The target is the tRNA nuclease CdiA C-terminal domain-containing protein from an unclassified Collinsella, and the sequence shown may be one domain of it: MEGVRPEELLDLWAQFKDIDEDESLTRVEKDAAKRAVLGSPGPPVVYKKPKETFAHERGGSYDLAAHEALRAAGHEVVVRKEDAPEGFSNIDLLLDGRLCELKSPTSDVSGINGLRFIERNIRKAVWQFEKVEGGPVRPSIVVLNCEEVPVTREDALKRVRLEMSRHDIDRVILLTRGGAIDDIKK
The starting binder, a minibinder of 64 residues, is the first parent: SKEESFEKITEFMDKIDDDFEKYMKKVFDENPDPDEEEMQKKELEFFAEQAEEFNKLLEELRKQ

Co-folded model of the target and the binder:
């Protein structure tokens, strides 16, 4: 058996985690799904394109589009300066007067795994709110900008709810393709 | 056996779960403002170490 590369192991592990966390599956179904992932031909299983790549036309930063979408939905958005002392986190926004972290893609979204984007950024936001100067901030509010991320609204909502059950995030505002905005509170 | 291989691979994946979270927490604690590329790079560094161990496991399973 040829060696598995780091990115291939990461993808395999992520699929196992997705299977384990799927509450619609019984234990038998989870085991069968895991066996199917392992039993697929070597490179095709690991090479599987887990993400849909979308044509993207850049007109500005993803952050600016998110600010505009939030304002169009009736939110007050004030962008904060990045002036936290060394060792402390910068929190991007005041959203309706409350500290709020905005998570957008920072590069070309082609090849990005949308569910991993959500997991990664909720985890980072949790840690950022824990390290704000003056102590942890509550409520912890995150805007996840998935408008250009290759994930469906339904899949994104499911993953966000899962990550909120695992982490101390009090509110997530989810922007998905087609201009949908979902406001999820614990 | 195929059942033994499945069990050992599943156990390896479960072990990664806790180890990964601890590793990435340390990365963030040392650099509280990493961009997405830095986070992704650190994730792959962790998985490079795990891949070495995983490939040893696969080789052991092949010898059975």
Every structure described here is modelled, and every effect on binding is a computational call, read from how a structure prediction model scored the interface; nothing has been measured.

What happens when the first helix takes leucine in place of Met13, threonine in place of Asp17 and arginine in place of Lys25, while the loop takes methionine in place of Pro34?

Result: The combined variant is predicted to be beneficial and becomes the parent. Met13 packs against the target's Leu9, Leu12, Trp13 and Phe16; Leu13 keeps all but Leu9. Asp17 hardly meets the target, whereas Thr17 hydrogen-bonds to Trp13. Arg25 preserves the packing on Trp127 and the salt bridge with Glu130, and residue 34 keeps its backbone hydrogen bond to Lys124. The new Thr17 bond may help, but the four substitutions are not separated.

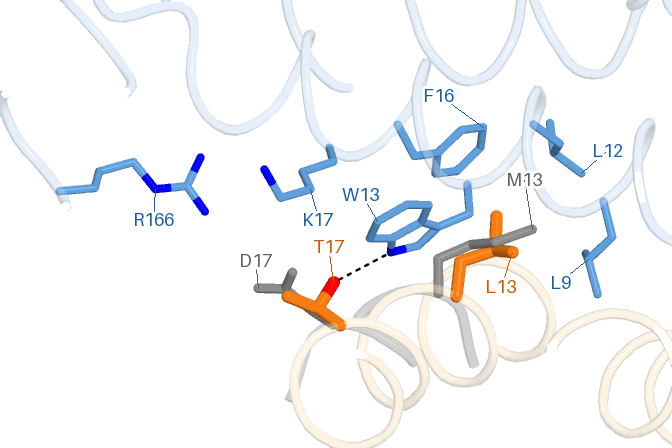
Leucine in place of Met13 and threonine in place of Asp17 (old side chains gray, new ones orange), near the target's Leu9, Leu12, Trp13, Phe16, Lys17 and Arg166 (blue). Only one of the repeated predictions is pictured each time, with dashes for its possible hydrogen bonds; the text goes by what most predictions agree on, which may be fewer bonds.

Can the binder's aromatic and small apolar positions be exchanged, with tyrosine in place of Phe28 in the first helix, and methionine in place of Phe47, isoleucine in place of Ala48 and tyrosine in place of Phe54 in the second?

Result: This variant is predicted to be deleterious, so the parent stays. Tyr28 keeps Phe28's packing on Lys124, Trp127, Gln128 and Lys131 and adds a hydrogen bond to Ser89. The other three newcomers touch the same target residues as before. Elsewhere, Asp33 loses its hydrogen bond to the target's Asn90 and Met39 its packing on Lys124, which may contribute; the contacts at the substituted positions do not explain the drop.

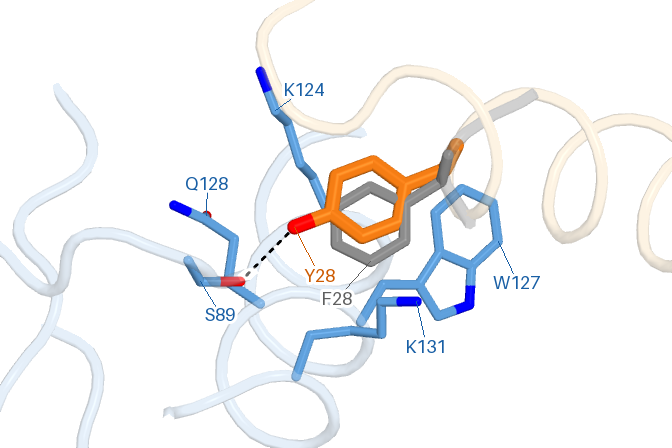
Tyrosine in place of Phe28, with the target's Ser89, Lys124, Trp127, Gln128 and Lys131.

What does asparagine in place of Asp33, a single substitution in the loop between the helices, do?

Result: On its own, it is predicted to be beneficial, and the variant becomes the parent. Asp33 makes one hydrogen bond to the target's Asn90. Asn33 keeps a bond to that side chain, adds side-chain hydrogen bonds to the backbone of Phe88 and Asn90, and packs on Ser89 and Asn90. A neutral amide, which can both give and accept hydrogen bonds, probably suits this polar stretch better than a carboxylate.

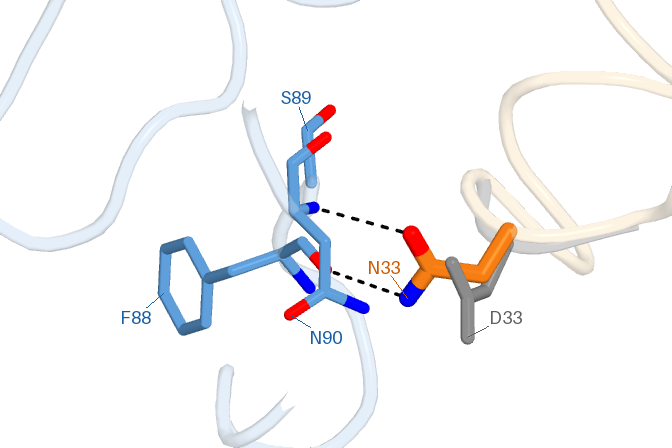
Asparagine in place of Asp33, beside the target's Phe88, Ser89 and Asn90.

How does the parent respond to leucine in place of Phe20 in the first helix, together with aspartate in place of Glu37, isoleucine in place of Gln40 and alanine in place of Lys41 in the second?

Result: Together these substitutions are predicted to be beneficial, and the parent is updated to include them. Leu20 still packs on the target's Trp13. Glu37 only grazes Thr106, while Asp37 hydrogen-bonds to it and packs on Pro50. Gln40 packs on Arg120; Ile40 does too and adds Tyr47. Position 41 has no steady target contact either way. The extra contacts at 37 and 40 are a plausible source of the gain, though neither was tested alone.

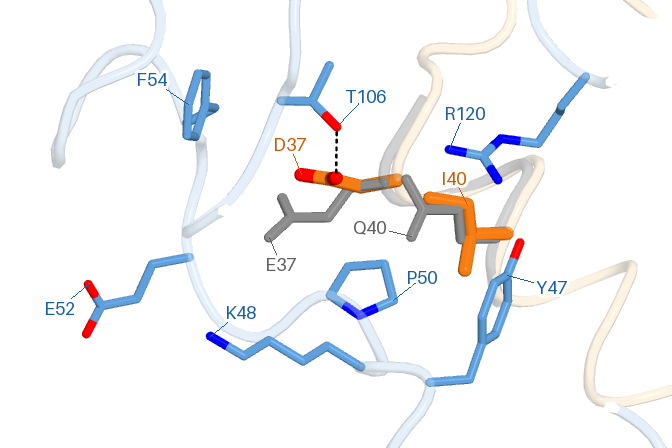
Aspartate in place of Glu37 and isoleucine in place of Gln40, near the target's Tyr47, Lys48, Pro50, Glu52, Phe54, Thr106 and Arg120.

Does reversing a charge near the start of the first helix, with glutamate in place of Lys2, matter?

Result: The substitution is predicted to be neutral, and the parent is kept. Neither Lys2 nor Glu2 has a steady contact with the target, which probably explains the indifference. The one recorded change lies elsewhere: the binder's Leu44 now packs on the target's Glu7.

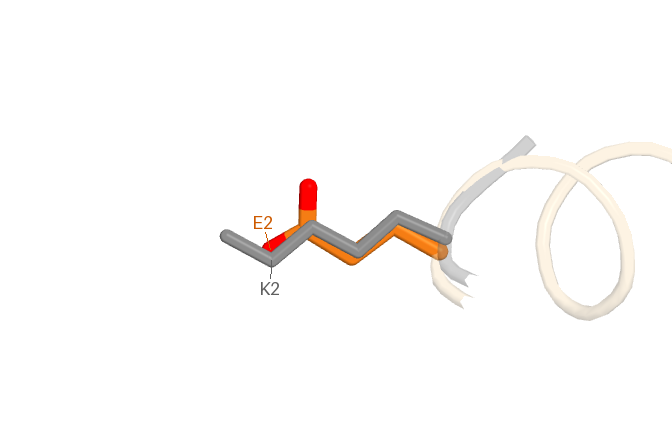
Glutamate in place of Lys2, with no target residue close enough to be drawn.

What if tyrosine stands in place of Phe6 in the first helix, while the second takes aspartate in place of Glu38, tyrosine in place of Phe47 and glutamine in place of Arg62?

Result: Predicted to be deleterious, this variant leaves the parent unchanged. Tyr6 retains Phe6's packing on the target's Asp31, Lys34, Arg35 and Leu38 and gains a hydrogen bond to Asp31. Tyr47 still packs on Pro6, Leu9, Leu10 and Trp13. Position 38 stays out of contact, and Gln62 packs on Met1, which Arg62 only brushes. Nothing is visibly lost, so the contacts do not account for the result.

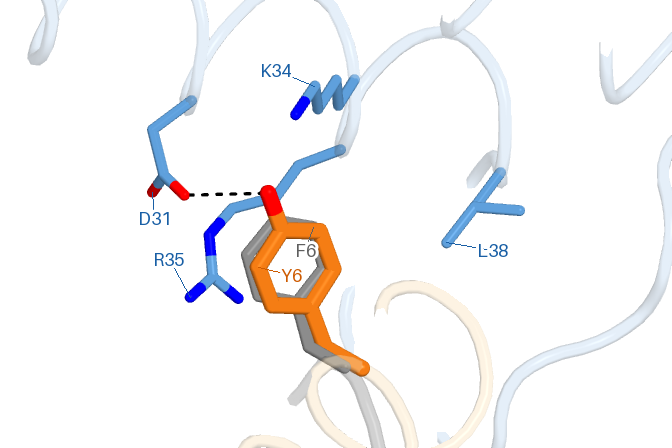
Tyrosine in place of Phe6, with the target's Asp31, Lys34, Arg35 and Leu38.

Would the interface accept methionine in place of Phe6 and histidine in place of Met24 in the first helix, plus phenylalanine in place of Glu38 and leucine in place of Phe47 in the second?

Result: The set is predicted to be strongly deleterious; the parent carries on as it was. Met6 gives up Asp31, and Leu47 gives up Trp13. His24 keeps Trp127 and gains packing on Arg120 and a hydrogen bond to Arg123, while Phe38 finds no steady partner. The binder's Glu3 also loses its salt bridge with Arg35, and Thr17 its bond to Trp13. Losing two aromatic rings may weaken the packing, but no single substitution can be blamed.

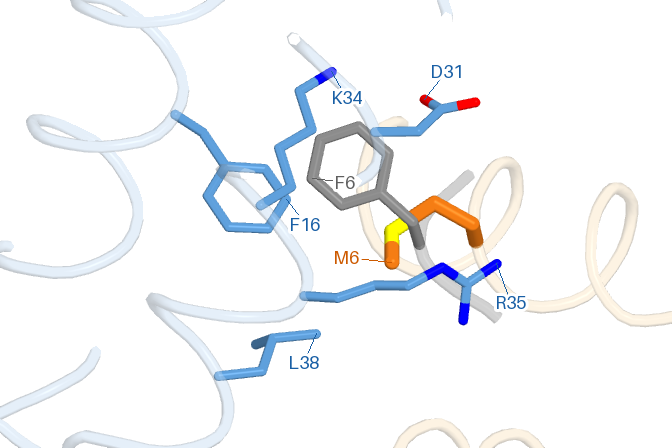
Methionine in place of Phe6, with the target's Phe16, Asp31, Lys34, Arg35 and Leu38.

What follows from glutamate in place of Leu13 and tryptophan in place of Thr17 in the first helix, with isoleucine in place of Phe54 and tryptophan in place of Asn55 in the second?

Result: A strongly deleterious effect is predicted, and the parent holds. Leu13 packs on the target's Leu12, Trp13 and Phe16; Glu13 loses Leu12 and, despite a salt bridge with Lys34, lies close to the like-charged Asp20. Trp17 exchanges a hydrogen bond to Trp13 for packing on Trp13, Lys17 and Arg116. Ile54 drops Val4 and Leu12 but reaches Trp13, and Trp55 loses Gly3 and the hydrogen bond to Val4's backbone. A charge at apolar position 13 is a likely problem, though not an isolated one.

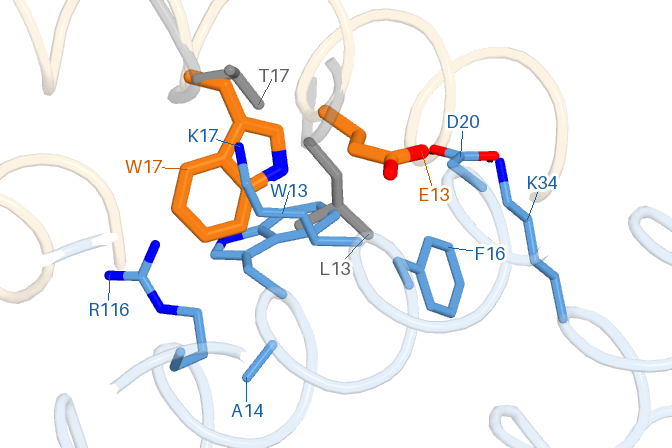
Glutamate in place of Leu13 and tryptophan in place of Thr17, near the target's Trp13, Ala14, Phe16, Lys17, Asp20, Lys34 and Arg116.

Can the loop take tyrosine in place of Pro32 and glutamine in place of Met34 while the second helix takes glutamine in place of Asp37 and phenylalanine in place of Ala51?

Result: This combination is predicted to be strongly deleterious, and the parent remains. In the parent, Pro32 packs on Gly87 and Phe88, Met34 makes a backbone hydrogen bond to Lys124, Asp37 hydrogen-bonds to Thr106 and packs on Pro50, and Ala51 packs on Pro6. For the variant, the model settles on no reliable placement against the target, so there are no new contacts to compare and the cause stays open.

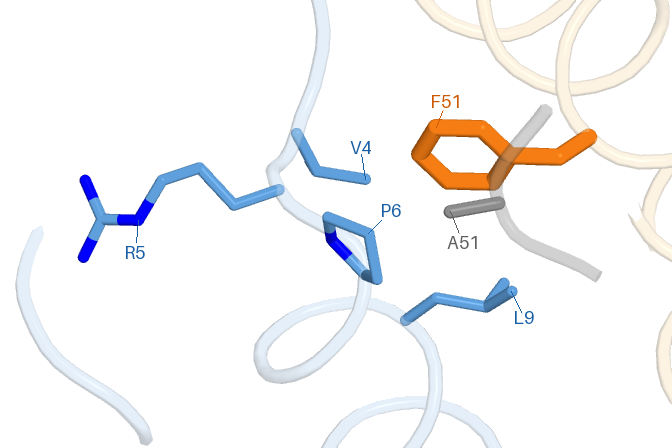
Phenylalanine in place of Ala51, with the target's Val4, Arg5, Pro6 and Leu9.

How does the design fare with aspartate in place of Glu21 and phenylalanine in place of Met24 in the first helix, and serine in place of Asp37 and histidine in place of Phe47 in the second?

Result: It is predicted to be strongly deleterious, and the parent is retained. Asp21 forms a salt bridge with Arg123, where Glu21 only packs, and Phe24 still packs on Trp127. Ser37 loses Pro50 and meets Thr106 only through a backbone hydrogen bond. His47 keeps Leu9, Leu10 and Trp13 but loses Pro6. A more polar ring at 47 may fit this greasy surface poorly; the grouping prevents a firm assignment.

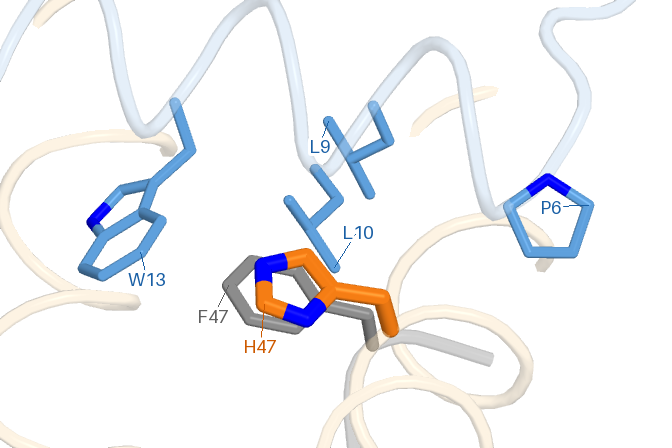
Histidine in place of Phe47, facing the target's Pro6, Leu9, Leu10 and Trp13.

What comes of glutamine in place of Pro32 in the loop, combined with threonine in place of Glu36, glutamine in place of Ile40 and valine in place of Asn55 in the second helix?

Result: The outcome is predicted to be strongly deleterious, so the parent does not change. Gln32 keeps Gly87 and Phe88 and adds Ser89. Glu36, however, has a salt bridge with Arg120 and a hydrogen bond to Asn121, and Thr36 has neither. Gln40 loses Tyr47, while Val55 gives up the bond to Val4's backbone but packs on Met1, Gly3 and Val4. Removing the negative charge opposite Arg120 is one likely cost among the four substitutions.

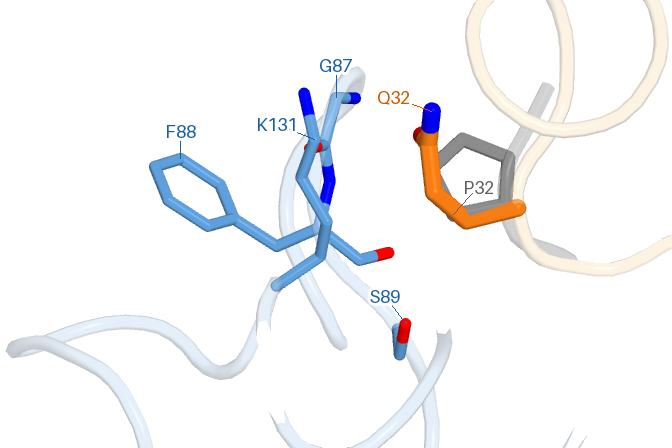
Glutamine in place of Pro32, with the target's Gly87, Phe88, Ser89 and Lys131.

Is there room for glutamine in place of Phe6 in the first helix, along with tryptophan in place of Met39, tyrosine in place of Glu43 and tryptophan in place of Leu44 in the second?

Result: The variant is predicted to be strongly deleterious, and the parent stands. The whole binder shifts on the target. Gln6 keeps only Leu38 of Phe6's four partners; Trp39 trades Lys124 for the target's Phe54; Tyr43 keeps Leu10 but loses the salt bridge with Arg116; and Trp44 moves from Tyr47 to Pro6, Glu7 and Leu10. Binder residues Met24 and Arg25 also leave Trp127. The added bulk may drive the shift, but the responsible substitution is unknown.

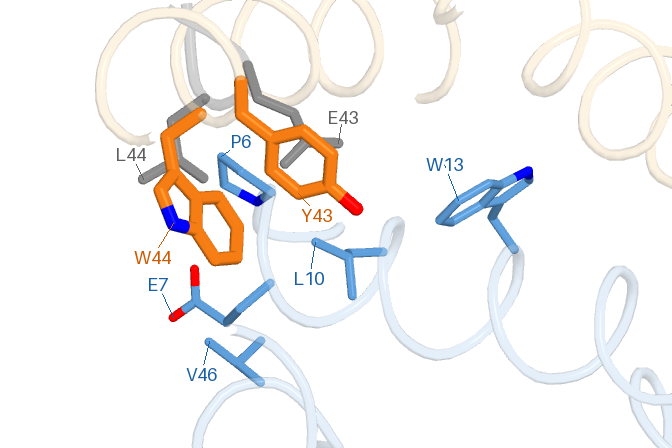
Tryptophan in place of Leu44 and tyrosine in place of Glu43, the old binder laid onto the new pose, with the target's Pro6, Glu7, Leu10, Trp13 and Val46.

What does alanine in place of Asp29, alone near the end of the first helix, reveal?

Result: This substitution is predicted to be deleterious, and the parent is kept. Asp29 holds the target's Lys131 with a salt bridge and a backbone hydrogen bond; Ala29 has no steady contact. Since nothing else was altered, the effect belongs to this position, and the loss of a negative charge facing a lysine is the natural explanation.

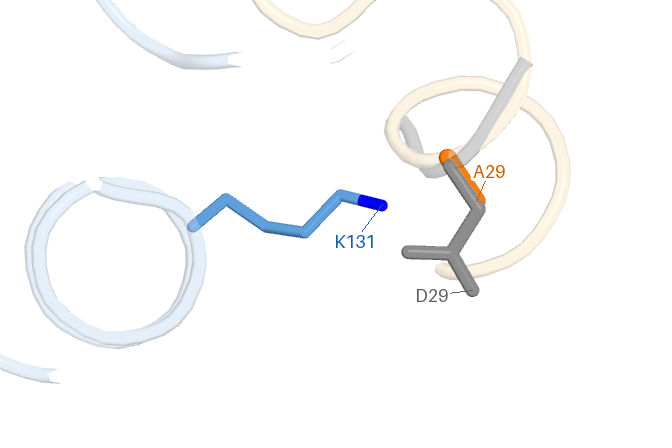
Alanine in place of Asp29, with the target's Lys131.

And lysine in place of Asn55, alone in the second helix?

Result: It is predicted to be neutral, leaving the parent in place. Asn55 packs on Gly3 and Val4 and hydrogen-bonds to Val4's backbone, yet Lys55 makes no steady contact, and the binder's Ala51 also loses its packing on Pro6. The unchanged outcome suggests that these contacts contribute little.

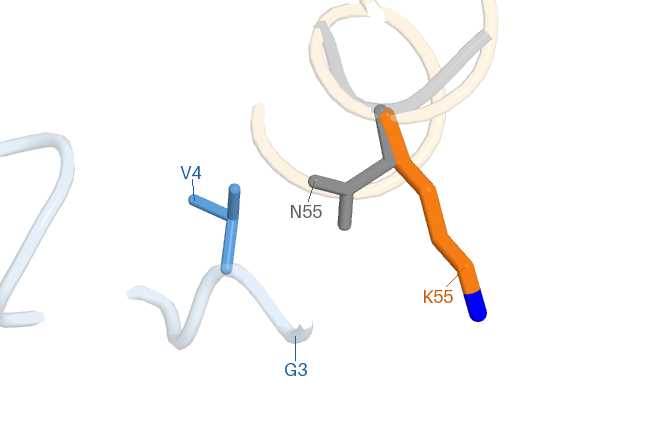
Lysine in place of Asn55, with the target's Gly3 and Val4.

What if the first helix takes alanine in place of Leu20 and isoleucine in place of Phe28, and the second takes arginine in place of Glu43 and leucine in place of Ala51?

Result: Prediction puts this variant as strongly deleterious; the parent persists. The binder shifts again. Ala20 loses Trp13, and Ile28 loses all four of Phe28's partners. Arg43 keeps Leu10 but not the salt bridge with Arg116, while Leu51 packs more widely, on Val4, Arg5, Pro6 and Leu9. Placing a positive charge where Glu43 pairs with an arginine is probably unfavorable, though it is only one of four changes.

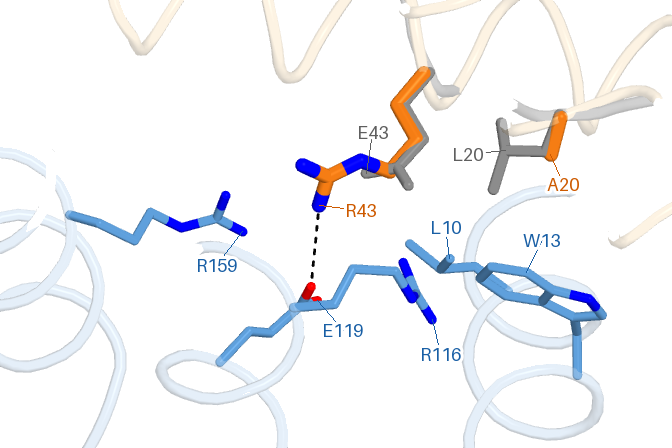
Arginine in place of Glu43 and alanine in place of Leu20, the old binder laid onto the new pose, with the target's Leu10, Trp13, Arg116, Glu119 and Arg159.

How are isoleucine in place of Arg25 in the first helix, threonine in place of Asn33 in the loop, and phenylalanine in place of Glu38 and tryptophan in place of Glu43 in the second helix received?

Result: Together they are predicted to be strongly deleterious, and the parent is not replaced. The pose shifts. Ile25 loses both Trp127 and the salt bridge with Glu130, Thr33 loses every hydrogen bond of Asn33, and Phe38 touches nothing steadily. Trp43 packs on Leu10 and Pro50 but cannot pair with Arg116. The loss of two salt bridges is a reasonable partial explanation.

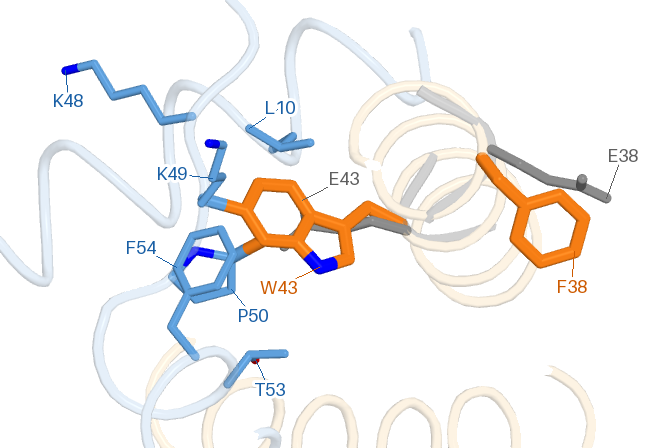
Tryptophan in place of Glu43 and phenylalanine in place of Glu38, the old binder laid onto the new pose, with the target's Leu10, Lys48, Lys49, Pro50, Thr53 and Phe54.

Do larger rings serve at the end of the first helix, with tryptophan in place of both Phe28 and Asp29, threonine in place of Asn33 in the loop and leucine in place of Phe54 in the second helix?

Result: The four are predicted to be strongly deleterious as a set, and the parent endures. Trp28 gains Ser89 but loses Lys124. Trp29 packs on Glu130 and Lys131 and keeps the backbone hydrogen bond to Lys131, without the salt bridge. Thr33 again has no steady contact, and Leu54 loses Val4. The missing charge at 29 probably contributes, in line with the alanine result there.

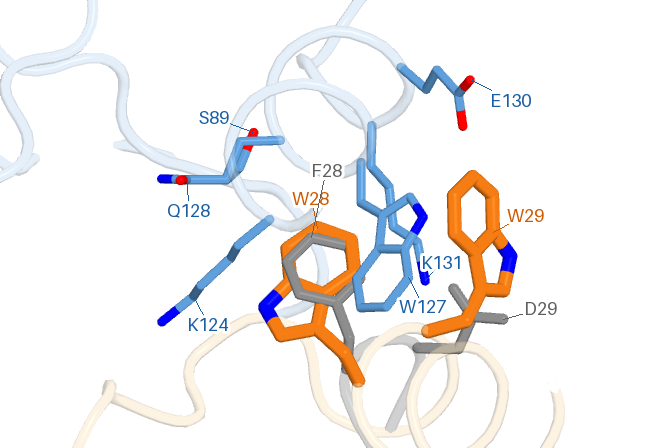
Tryptophan in place of Phe28 and of Asp29, near the target's Ser89, Lys124, Trp127, Gln128, Glu130 and Lys131.

What happens with arginine in place of Glu21 and tyrosine in place of Phe28 in the first helix, and leucine in place of Glu43 and tyrosine in place of Asn55 in the second?

Result: This variant, too, is predicted to be strongly deleterious, and the parent is unchanged. The pose shifts, and neither Arg21 nor Tyr28 keeps a steady contact. Leu43 merely grazes Leu10 and loses Arg116; Tyr55 keeps Gly3 and Val4 but not the backbone bond. Arg25 also loses Trp127 and Glu130. Removing two acidic side chains near target arginines may be part of the cause.

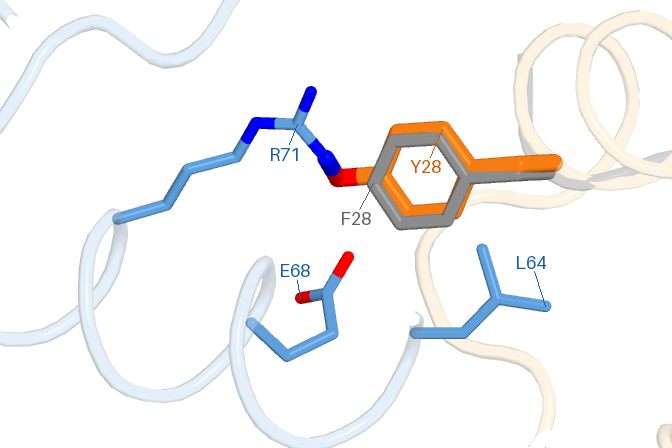
Tyrosine in place of Phe28, the old binder laid onto the new pose, with the target's Leu64, Glu68 and Arg71.

The overall best is therefore the parent set by the variant with Leu20, Asp37, Ile40 and Ala41, which also carries Leu13, Thr17, Arg25, Asn33 and Met34. Its predicted improvement over the starting binder is large: SKEESFEKITEFLDKITDDLEKYMRKVFDENPNMDEDEMIAKELEFFAEQAEEFNKLLEELRKQ

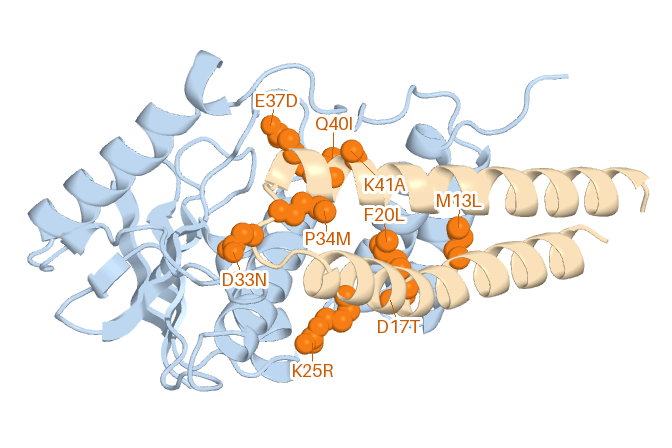
The whole final complex, target pale blue and binder pale orange, with the side chains that differ from the start as orange spheres.

The predictions favor a binder that answers this target's two characters, greasy and basic. Phe6, Leu13, Phe28, Phe47 and Phe54 cover the apolar and mixed surface, including Leu9, Leu10, Leu12, Trp13 and Trp127. Every replacement tried at these positions in the later parent sits in a losing group, so large apolar side chains are the safer choice, although none was tested alone.

Acidic side chains suit the target's lysines and arginines. Asp29 opposite Lys131 has the clearest support, from a single substitution; Glu36 near Arg120 and Glu43 near Arg116 follow the same logic with less certainty. Arg25 plays the opposite role, facing Glu130. In the loop, Asn33 is favored on its own evidence, and threonine there loses its contacts. Asp37 and Ile40 look useful but arrived together.

Positions 2 and 55 tolerate at least the one lone change tried at each. What the predictions advise against is removing or reversing the acidic charges, putting a charge at 13, and, more tentatively, enlarging Ala51. Extra contacts alone are no guarantee: several variants gain them and are still predicted to be worse.